# Designing an antibody Fv against the UDP-glucose target

The target was a protein listed as UDP-glucose, possibly a single domain of it: MAPVQVKKICCIGAGYVGGPTCAVIALKCPDIQVTIVDLNQARVDAWNSPDFALPIYEPGLVDVVKEARGRNLFFSTDVDKGIQEADLIFVSVNTPTKKSGVGAGLLLT

The starting Fv, with its heavy chain (HC, or VH) and light chain (LC, or VL) each numbered sequentially, was: VH: DVQLQESGPGLVKPSQSLSLTCTVTGYSKIDEYNSNWIRQFPGNELEWMGYISLLGRIYYNPSLKSRISITRDTSKNQFFLQLNPVTTEDTATYYCARESGEIPGLAYWGQGTLVTVSA VL: DIKMTQSPSLMSASPGEKVTMTCSASSSLSVVYWYQQKPRSSPKPWIYLTSNLVSGVPARFSGSGSGTSYSLTISSMEAEDAATYYCQQGQSFPDTFGAGTKLEIK

Here is the predicted structure of the unmutated complex.
Amino acid sequence: MAPVQVKKICCIGAGYVGGPTCAVIALKCPDIQVTIVDLNQARVDAWNSPDFALPIYEPGLVDVVKEARGRNLFFSTDVDKGIQEADLIFVSVNTPTKKSGVGAGLLLT
Amino acid sequence: DVQLQESGPGLVKPSQSLSLTCTVTGYSKIDEYNSNWIRQFPGNELEWMGYISLLGRIYYNPSLKSRISITRDTSKNQFFLQLNPVTTEDTATYYCARESGEIPGLAYWGQGTLVTVSA
Amino acid sequence: DIKMTQSPSLMSASPGEKVTMTCSASSSLSVVYWYQQKPRSSPKPWIYLTSNLVSGVPARFSGSGSGTSYSLTISSMEAEDAATYYCQQGQSFPDTFGAGTKLEIK
């Protein structure tokens, strides 16, 4: 079995964990296209804001988004397209069970 | 308004080094957005040469990797291209271009400077 | 490298005509960018993220597409629209441009 070359990652969940984590993946891996998908349109709009009014504050996060967004980092509400096009899927929002990826909720206190 | 201006010699001999400077003005710092070099050949083909990111990360077109260097001086608000050695096939108009978070892609372009490589 | 193929390489249109030019990618893309260039001038950003007009671009322009197929459309040609248009991808290293579509006014 030949190893799979990961060229496209879909990150499901643009919340407190998924957004920053997957944005840093895009920064560190410029040859990989990272699409972060979330059904919440207002959250996606905030990640896409021209003035970088991001929905989450993390030190240095704005600079990460400035470097990668529009190049290899994208935020979208089209979850089905993101999944269909991905070689690897990170799930950061929904399953306390069985899925790879980062668990949501630890940072929501 | 943000303005970019290329400067450097217009004529370079084969086997020598091409050095260009991009000066950015208009109340914008080069460490705020990614800074790119693009060239346009006499047949109008555009080639992305590489960029230096706002964070100082550097990426080159593999076709140029052994010959290209991109650097910056944030205190002078300038970034630089060096291509060494050059051949006549490097004759082109050289542009610096800067990205903007407001308009992703190559939002601001300099006027361009023609560099002729000729014996 | 992702090859960007523009078609046609040259076209003409009369004032008021609808103009459509295409940009094909050798691999699936998320977005493309379009630039307008007139003689003796640098390229100008024109359409970003496939379909968004840069501020100051006339509303008769539109961009569309997905996957490997993208287009730029002018709903009603004007003389000032005569230029060369380039598409570009910046998501897969290295960035690449199409060879351009030269649009002339009849």

All structures and outcomes below are a model's predictions, plausible but not verified by measurement.

## The HC loops and target R71

Should HC N34L and HC N36V be made together, recognition of the target was predicted to deteriorate sharply. HC N34 had hydrogen-bonded to the backbone of target E67, and HC N36 to target R71. Leucine and valine side chains cannot form such bonds, which may explain why the model could no longer place the binder reliably.

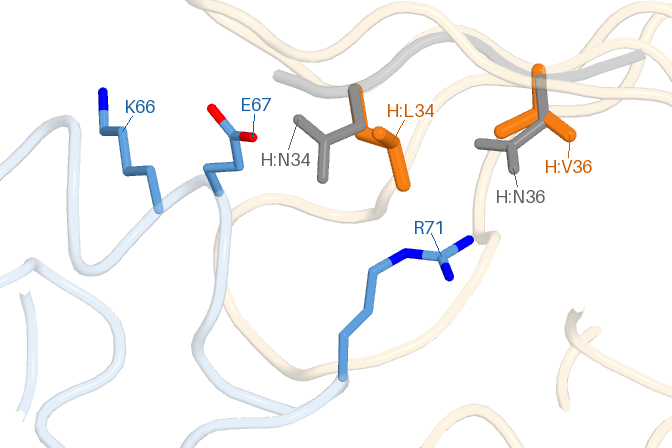
HC N34L and N36V, laid onto the earlier design's pose near target K66, E67 and R71, with old side chains gray, new ones orange and target residues blue. Here and below, any dashes link polar atoms that lie close in one sampled model; some don't hold up in repeat predictions, and the text doesn't count them.

Probably, HC Y59F with HC G101Q left the binder holding the target less tightly, according to the model. Phenylalanine kept the tyrosine's contact with target P30. Glutamine reached target P50, D51 and F52 and hydrogen-bonded to the P50 backbone, but the glycine's backbone bond to target R69 was gone. That exchange may have been costly, although neither change was tested alone.

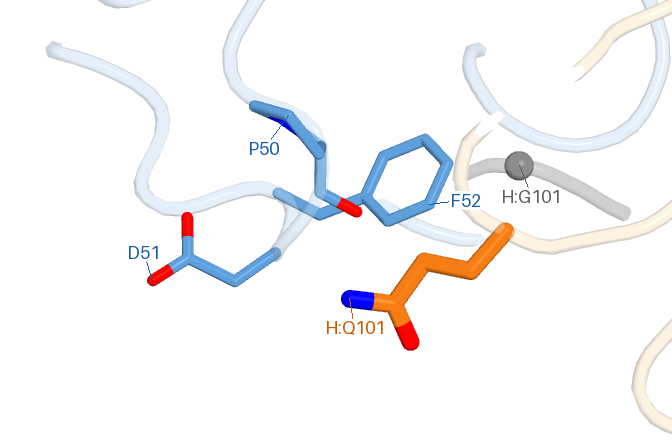
HC G101Q beside target P50, D51 and F52.

The mutant carrying HC N34S and LC G90R looked like a step backward in the prediction. The shorter serine lost the bond to target E67. Arginine preserved the backbone bond from LC position 90 to target R71, but set one positive charge against another. Either effect could have weakened the interface.

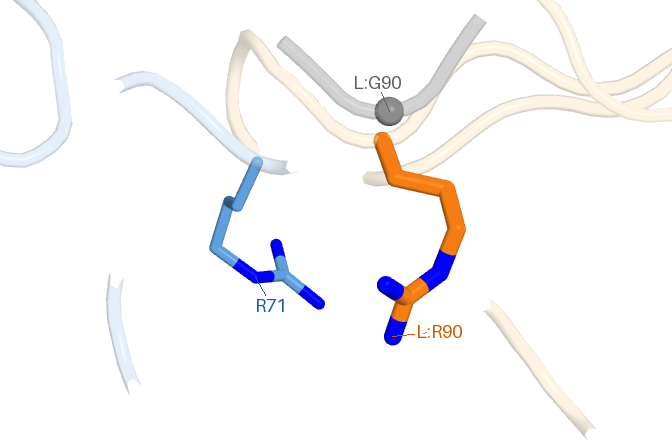
LC G90R beside target R71.

With HC Y51F and HC Y59H, recognition was expected to improve, and this variant became the best design so far. Both new rings kept the old partners, HC F51 lying against target R71 and HC H59 against target P30. HC R57 also came to rest against target E67. Such similar contacts did not reveal which change mattered.

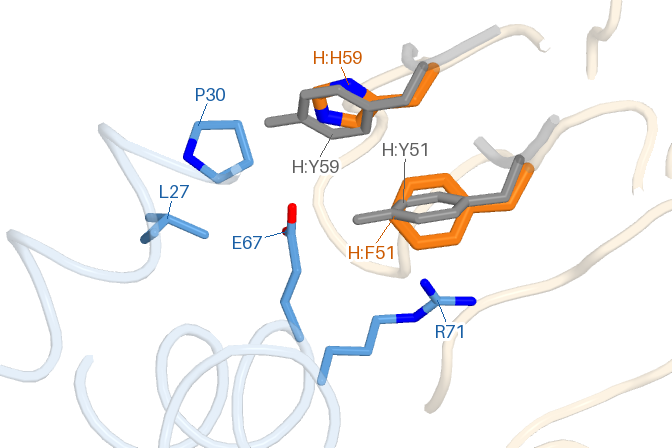
HC Y51F and Y59H with target L27, P30, E67 and R71.

HC G101S probably left binding much weaker, as modelled. In the best design so far, the glycine only grazed target P50, F52 and R69. Serine pressed against F52, while HC Y33 lost its contacts with target F52 and K66. Together with the glutamine variant, this suggested that the loop needed glycine's small size or backbone freedom.

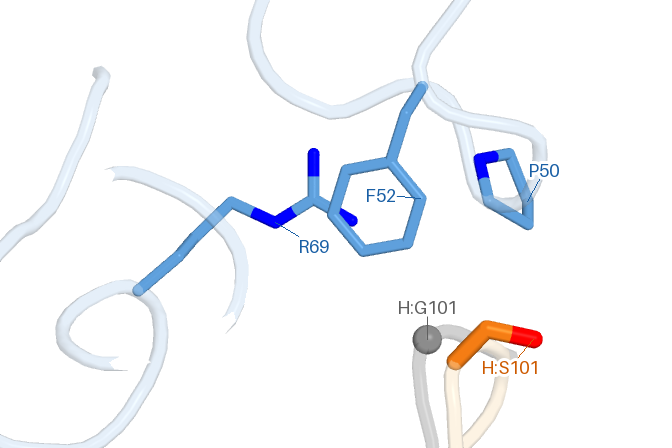
HC G101S near target P50, F52 and R69.

## Target F74 and the helix bearing K66 and E67

The LC S30A mutant looked like an improvement in the model and was carried forward. Alanine gave up the serine's hydrogen bond to target Q33 but stayed against target F74. A methyl group plausibly suited that aromatic ring better than a hydroxyl, which is costly to shield from water.

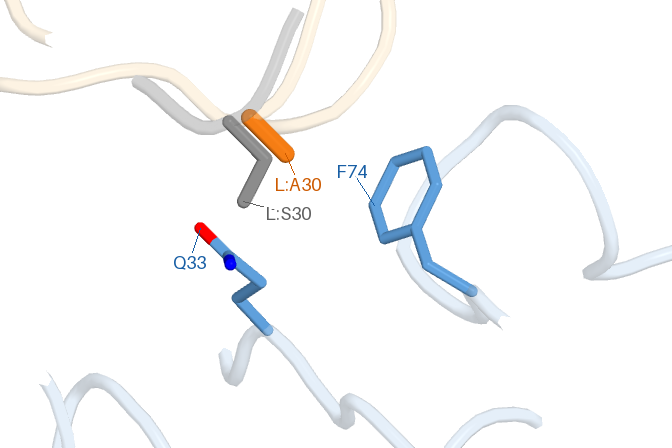
LC S30A beside target Q33 and F74.

Were HC N34S, HC R57I and LC A30M combined, recognition was predicted to deteriorate greatly. No dependable bound structure emerged, so the new contacts were unknown. Serine again replaced the asparagine bonded to target E67, and methionine added bulk where alanine had met target F74. Isoleucine could supply neither the arginine's salt bridge to E67 nor its hydrogen bond to the target L27 backbone. The losses may have compounded.

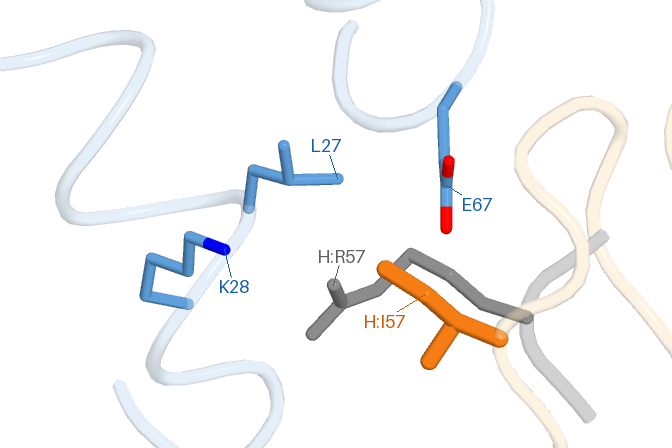
HC R57I with target L27, K28 and E67.

In all likelihood, the reversion HC F51Y left modelled binding about as tight as before, and HC F51 was kept. Either ring lay against target R71, so the hydroxyl appeared to matter little. By inference, HC Y59H was the likelier source of the earlier paired gain.

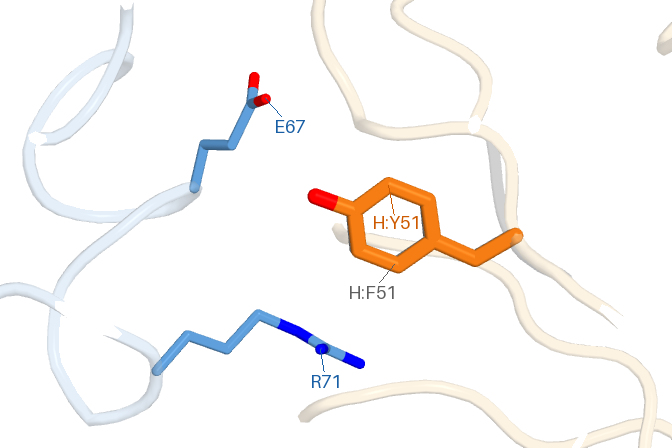
HC F51Y near target E67 and R71.

The HC E32D mutant looked like a wash in the prediction and was not retained. Glutamate and the shorter aspartate carry the same charge, and each made only glancing contact with target K66.

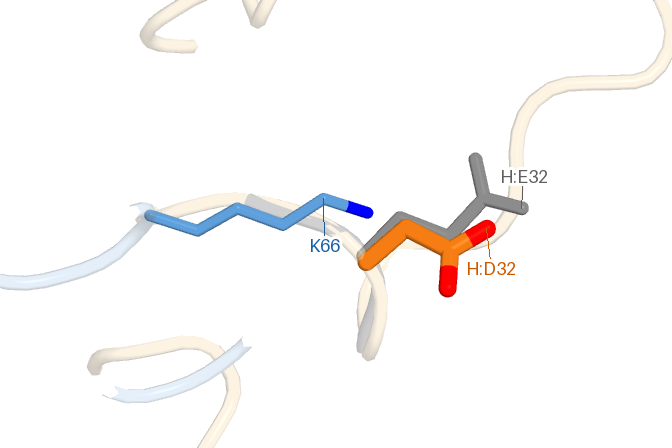
HC E32D near target K66.

## The target's R69–R71 loop and its surroundings

Should HC E32D be joined by HC L106A and LC G90I, recognition was predicted to improve, and all three entered the best design so far. HC D32 now hydrogen-bonded to target K66 through its own backbone, while neither residue at HC position 106 made lasting contact. LC I90 kept the backbone bond to target R71 and added side-chain packing, and LC F93 also met R71. HC N36 lost its bond to R71, and HC H59 its contact with target P30.

Isoleucine plausibly covered the arginine's hydrocarbon stem without the repulsion expected from LC R90. Since HC E32D alone had been neutral, the gain probably involved the other changes, but neither was isolated.

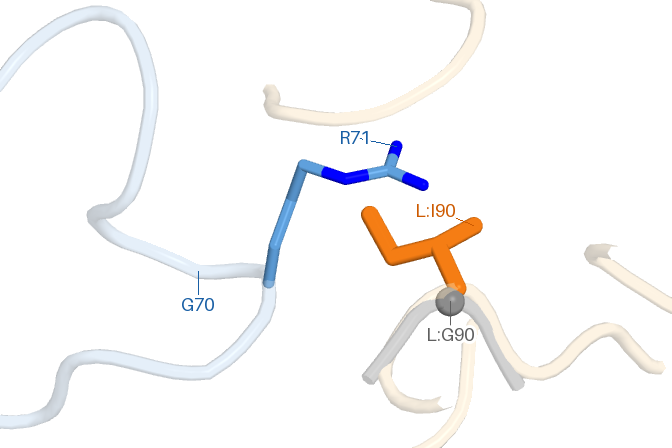
LC G90I beside target G70 and R71.

Probably, HC L54F, LC L29Y and LC L49I together left the modelled complex far weaker. HC F54 met the same target residues as leucine, D63, K66 and E67, but neighbouring HC L55 lost target L27 and D63, and HC G101 lost its bond to target R69. LC Y29 merely brushed target K8 and Q33, and LC I49 lost the leucine's faint contact with target G70 and F74. The larger HC ring may have shifted the binder along the helix, though its share was uncertain.

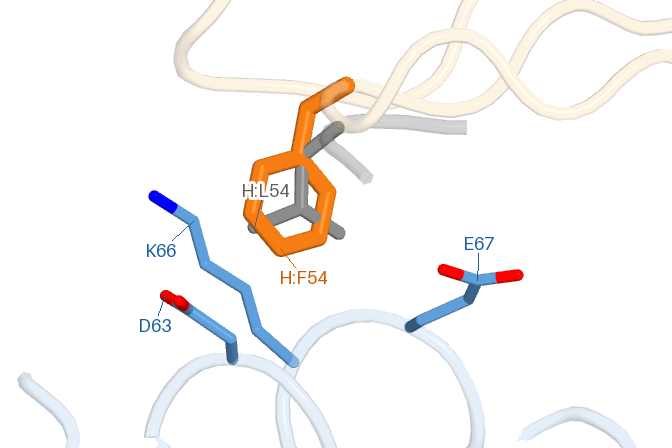
HC L54F against target D63, K66 and E67.

The LC L29F mutant appeared neither better nor worse in the model and was set aside. Like leucine, phenylalanine scarcely reached target Q33, and new packing by LC Q91 against target Q33, R71 and N72 brought no clear benefit. This tolerance of a ring made LC L29Y a less likely cause of the preceding loss.

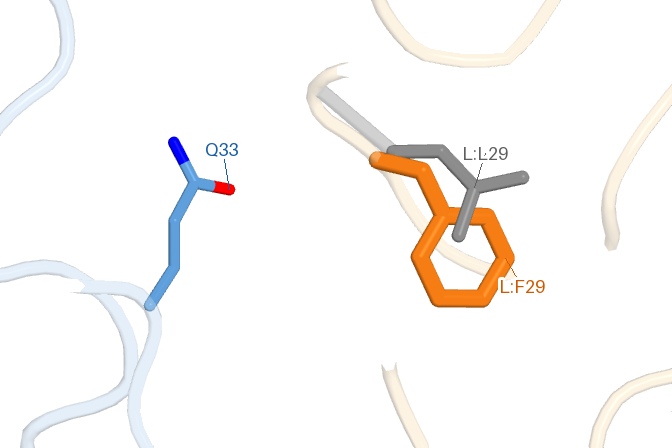
LC L29F near target Q33.

If HC P104L and LC Y33F were introduced, recognition was expected to deteriorate. The proline had rested against target G70, whereas leucine met target R69 instead. Removing the LC Y33 hydroxyl abolished its hydrogen bond to the G70 backbone. Both changes thus withdrew from a glycine whose exposed backbone probably rewarded close approach.

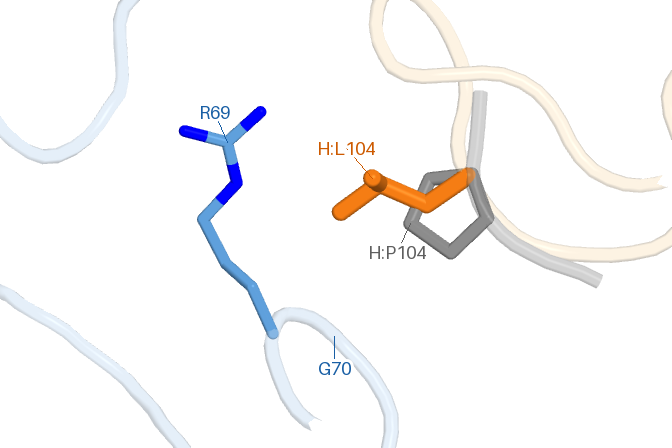
HC P104L beside target R69 and G70.

HC Y33R with HC S53L most likely loosened binding, by the model's account. The tyrosine had lain against target F52 and K66, but arginine lost that packing and brought a positive charge near the lysine. Leucine still touched target E67 but could not replace the serine's hydrogen bond. A new salt bridge from HC D32 to K66 evidently did not compensate.

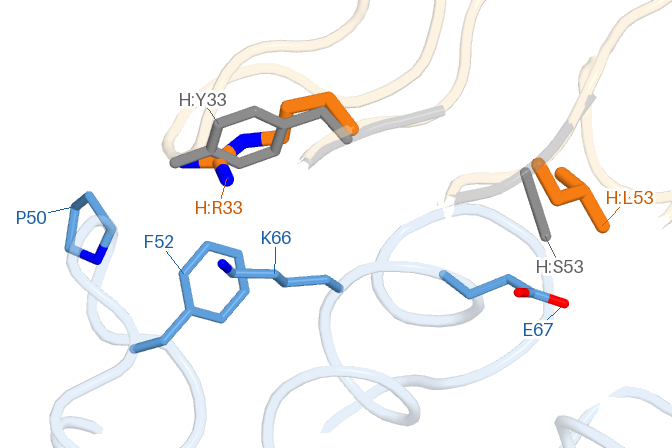
HC Y33R and S53L with target P50, F52, K66 and E67.

The mutant combining LC Y33K and LC D95Y looked like a long step backward in the prediction. Lysine lost the bond to target G70 and found no stable partner. Tyrosine lay against target R71 but removed the aspartate's salt bridge, and the LC I90 backbone bond to R71 also vanished. Packing apparently could not replace these polar contacts.

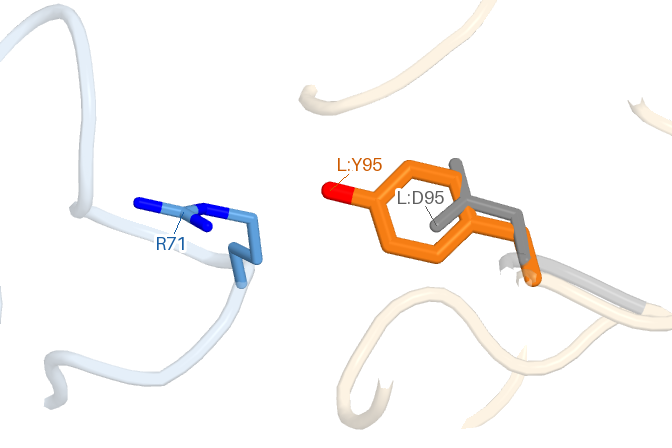
LC D95Y beside target R71.

## The surface from target L27 to E67

Should HC L55F, LC Y33W and LC F93Y be made, recognition was predicted to deteriorate severely. HC F55 extended the leucine's contacts with target L27 and D63 to V64 and E67, while HC R57 stopped packing against E67, suggesting crowding. LC W33 lost the bond to target G70, and LC Y93 kept target P30 but lost R71. No single change could be blamed, but the larger side chains had not helped as a group.

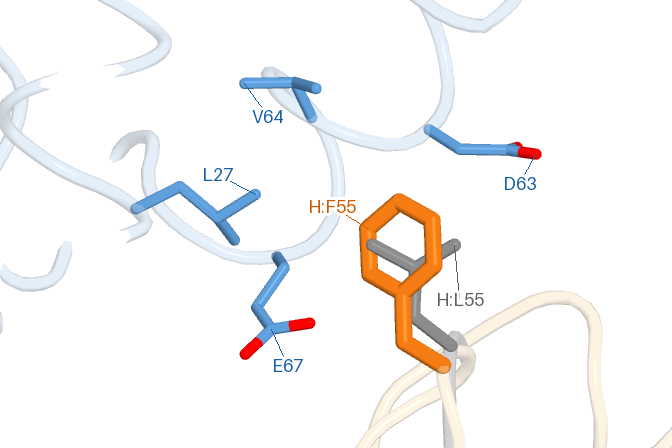
HC L55F with target L27, D63, V64 and E67.

Probably, HC L54N with LC S28Q left predicted binding about as tight, and neither was adopted. Asparagine stayed against target K66 and E67 and exchanged packing at target D63 for a hydrogen bond to its backbone. Glutamine preserved the serine's bond to target K8. Unlike phenylalanine, asparagine is close to leucine in size, so size may have mattered more than polarity at HC position 54.

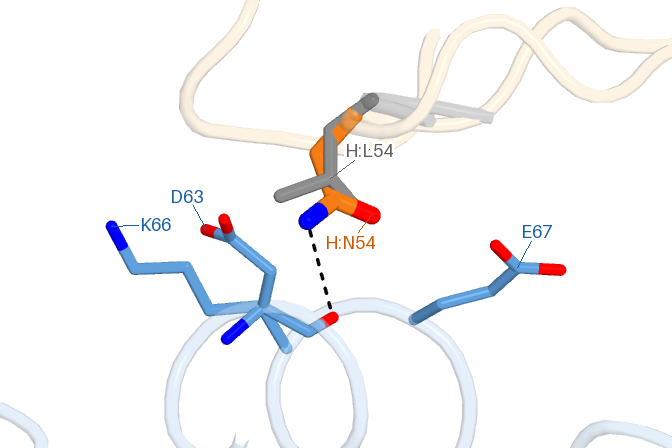
HC L54N against target D63, K66 and E67.

The mutant with HC D32G, HC R57L and LC A30M looked like a setback in the model. Glycine kept the backbone bond to target K66, and methionine touched target Q33 as well as F74, although LC S28 lost its bond to target K8. Leucine only skimmed target L27 and E67, forfeiting the arginine's hydrogen bond and salt bridge. That was a likely cause, but both variants lacking HC R57 also carried LC M30.

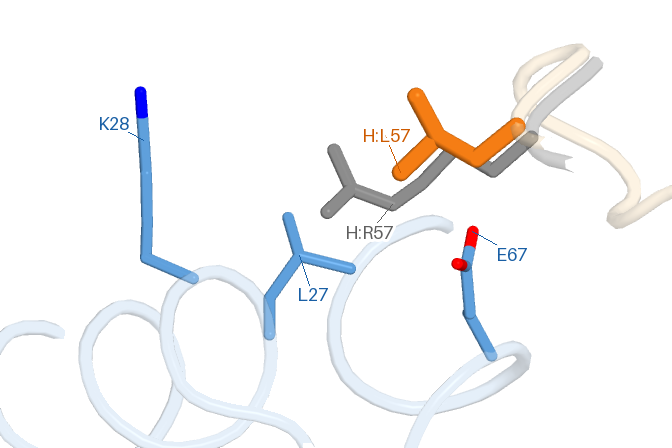
HC R57L with target L27, K28 and E67.

## The complete interface

The best design overall carried HC E32D, Y51F, Y59H and L106A with LC S30A and G90I. It was predicted to bind far better than the start, through a confidently modelled interface.

Its sequence was: VH: DVQLQESGPGLVKPSQSLSLTCTVTGYSKIDDYNSNWIRQFPGNELEWMGFISLLGRIHYNPSLKSRISITRDTSKNQFFLQLNPVTTEDTATYYCARESGEIPGAAYWGQGTLVTVSA VL: DIKMTQSPSLMSASPGEKVTMTCSASSSLAVVYWYQQKPRSSPKPWIYLTSNLVSGVPARFSGSGSGTSYSLTISSMEAEDAATYYCQQIQSFPDTFGAGTKLEIK

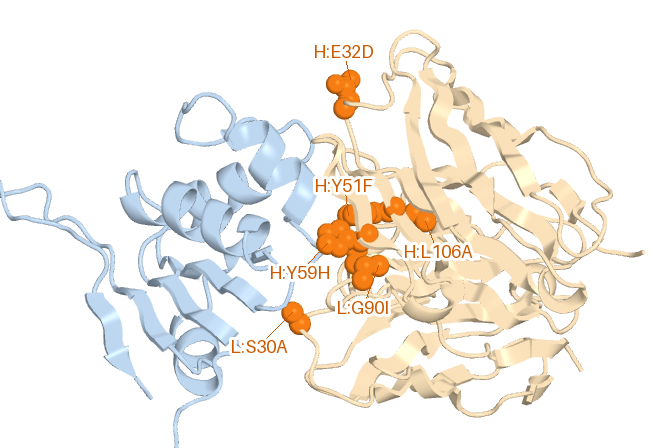
The final complex, with the target pale blue, the binder pale orange and side chains that differ from the start as orange spheres.

The predictions favored surrounding target R71 with an acid at LC D95, an aromatic ring at HC position 51, and hydrophobic packing from LC I90 and F93. At target E67 they favored polar partners: HC N34 for its backbone, HC S53 as a hydrogen-bond donor and HC R57 for its charge. The target's R69–G70 turn was best served by HC G101, HC P104 and the hydroxyl of LC Y33.

Around these anchors, the model preferred alanine at LC position 30 against target F74, tyrosine at HC position 33 against target F52 and K66, and medium-sized side chains at HC positions 54 and 55. LC position 29 and HC position 32 appeared more forgiving.

The predictions argued against any side chain at HC position 101, positive charges beside target R71 or K66, larger rings against the helix, and trading the polar anchors for hydrophobic contact. Most of these cautions came from combined changes, so they were less certain for any one residue.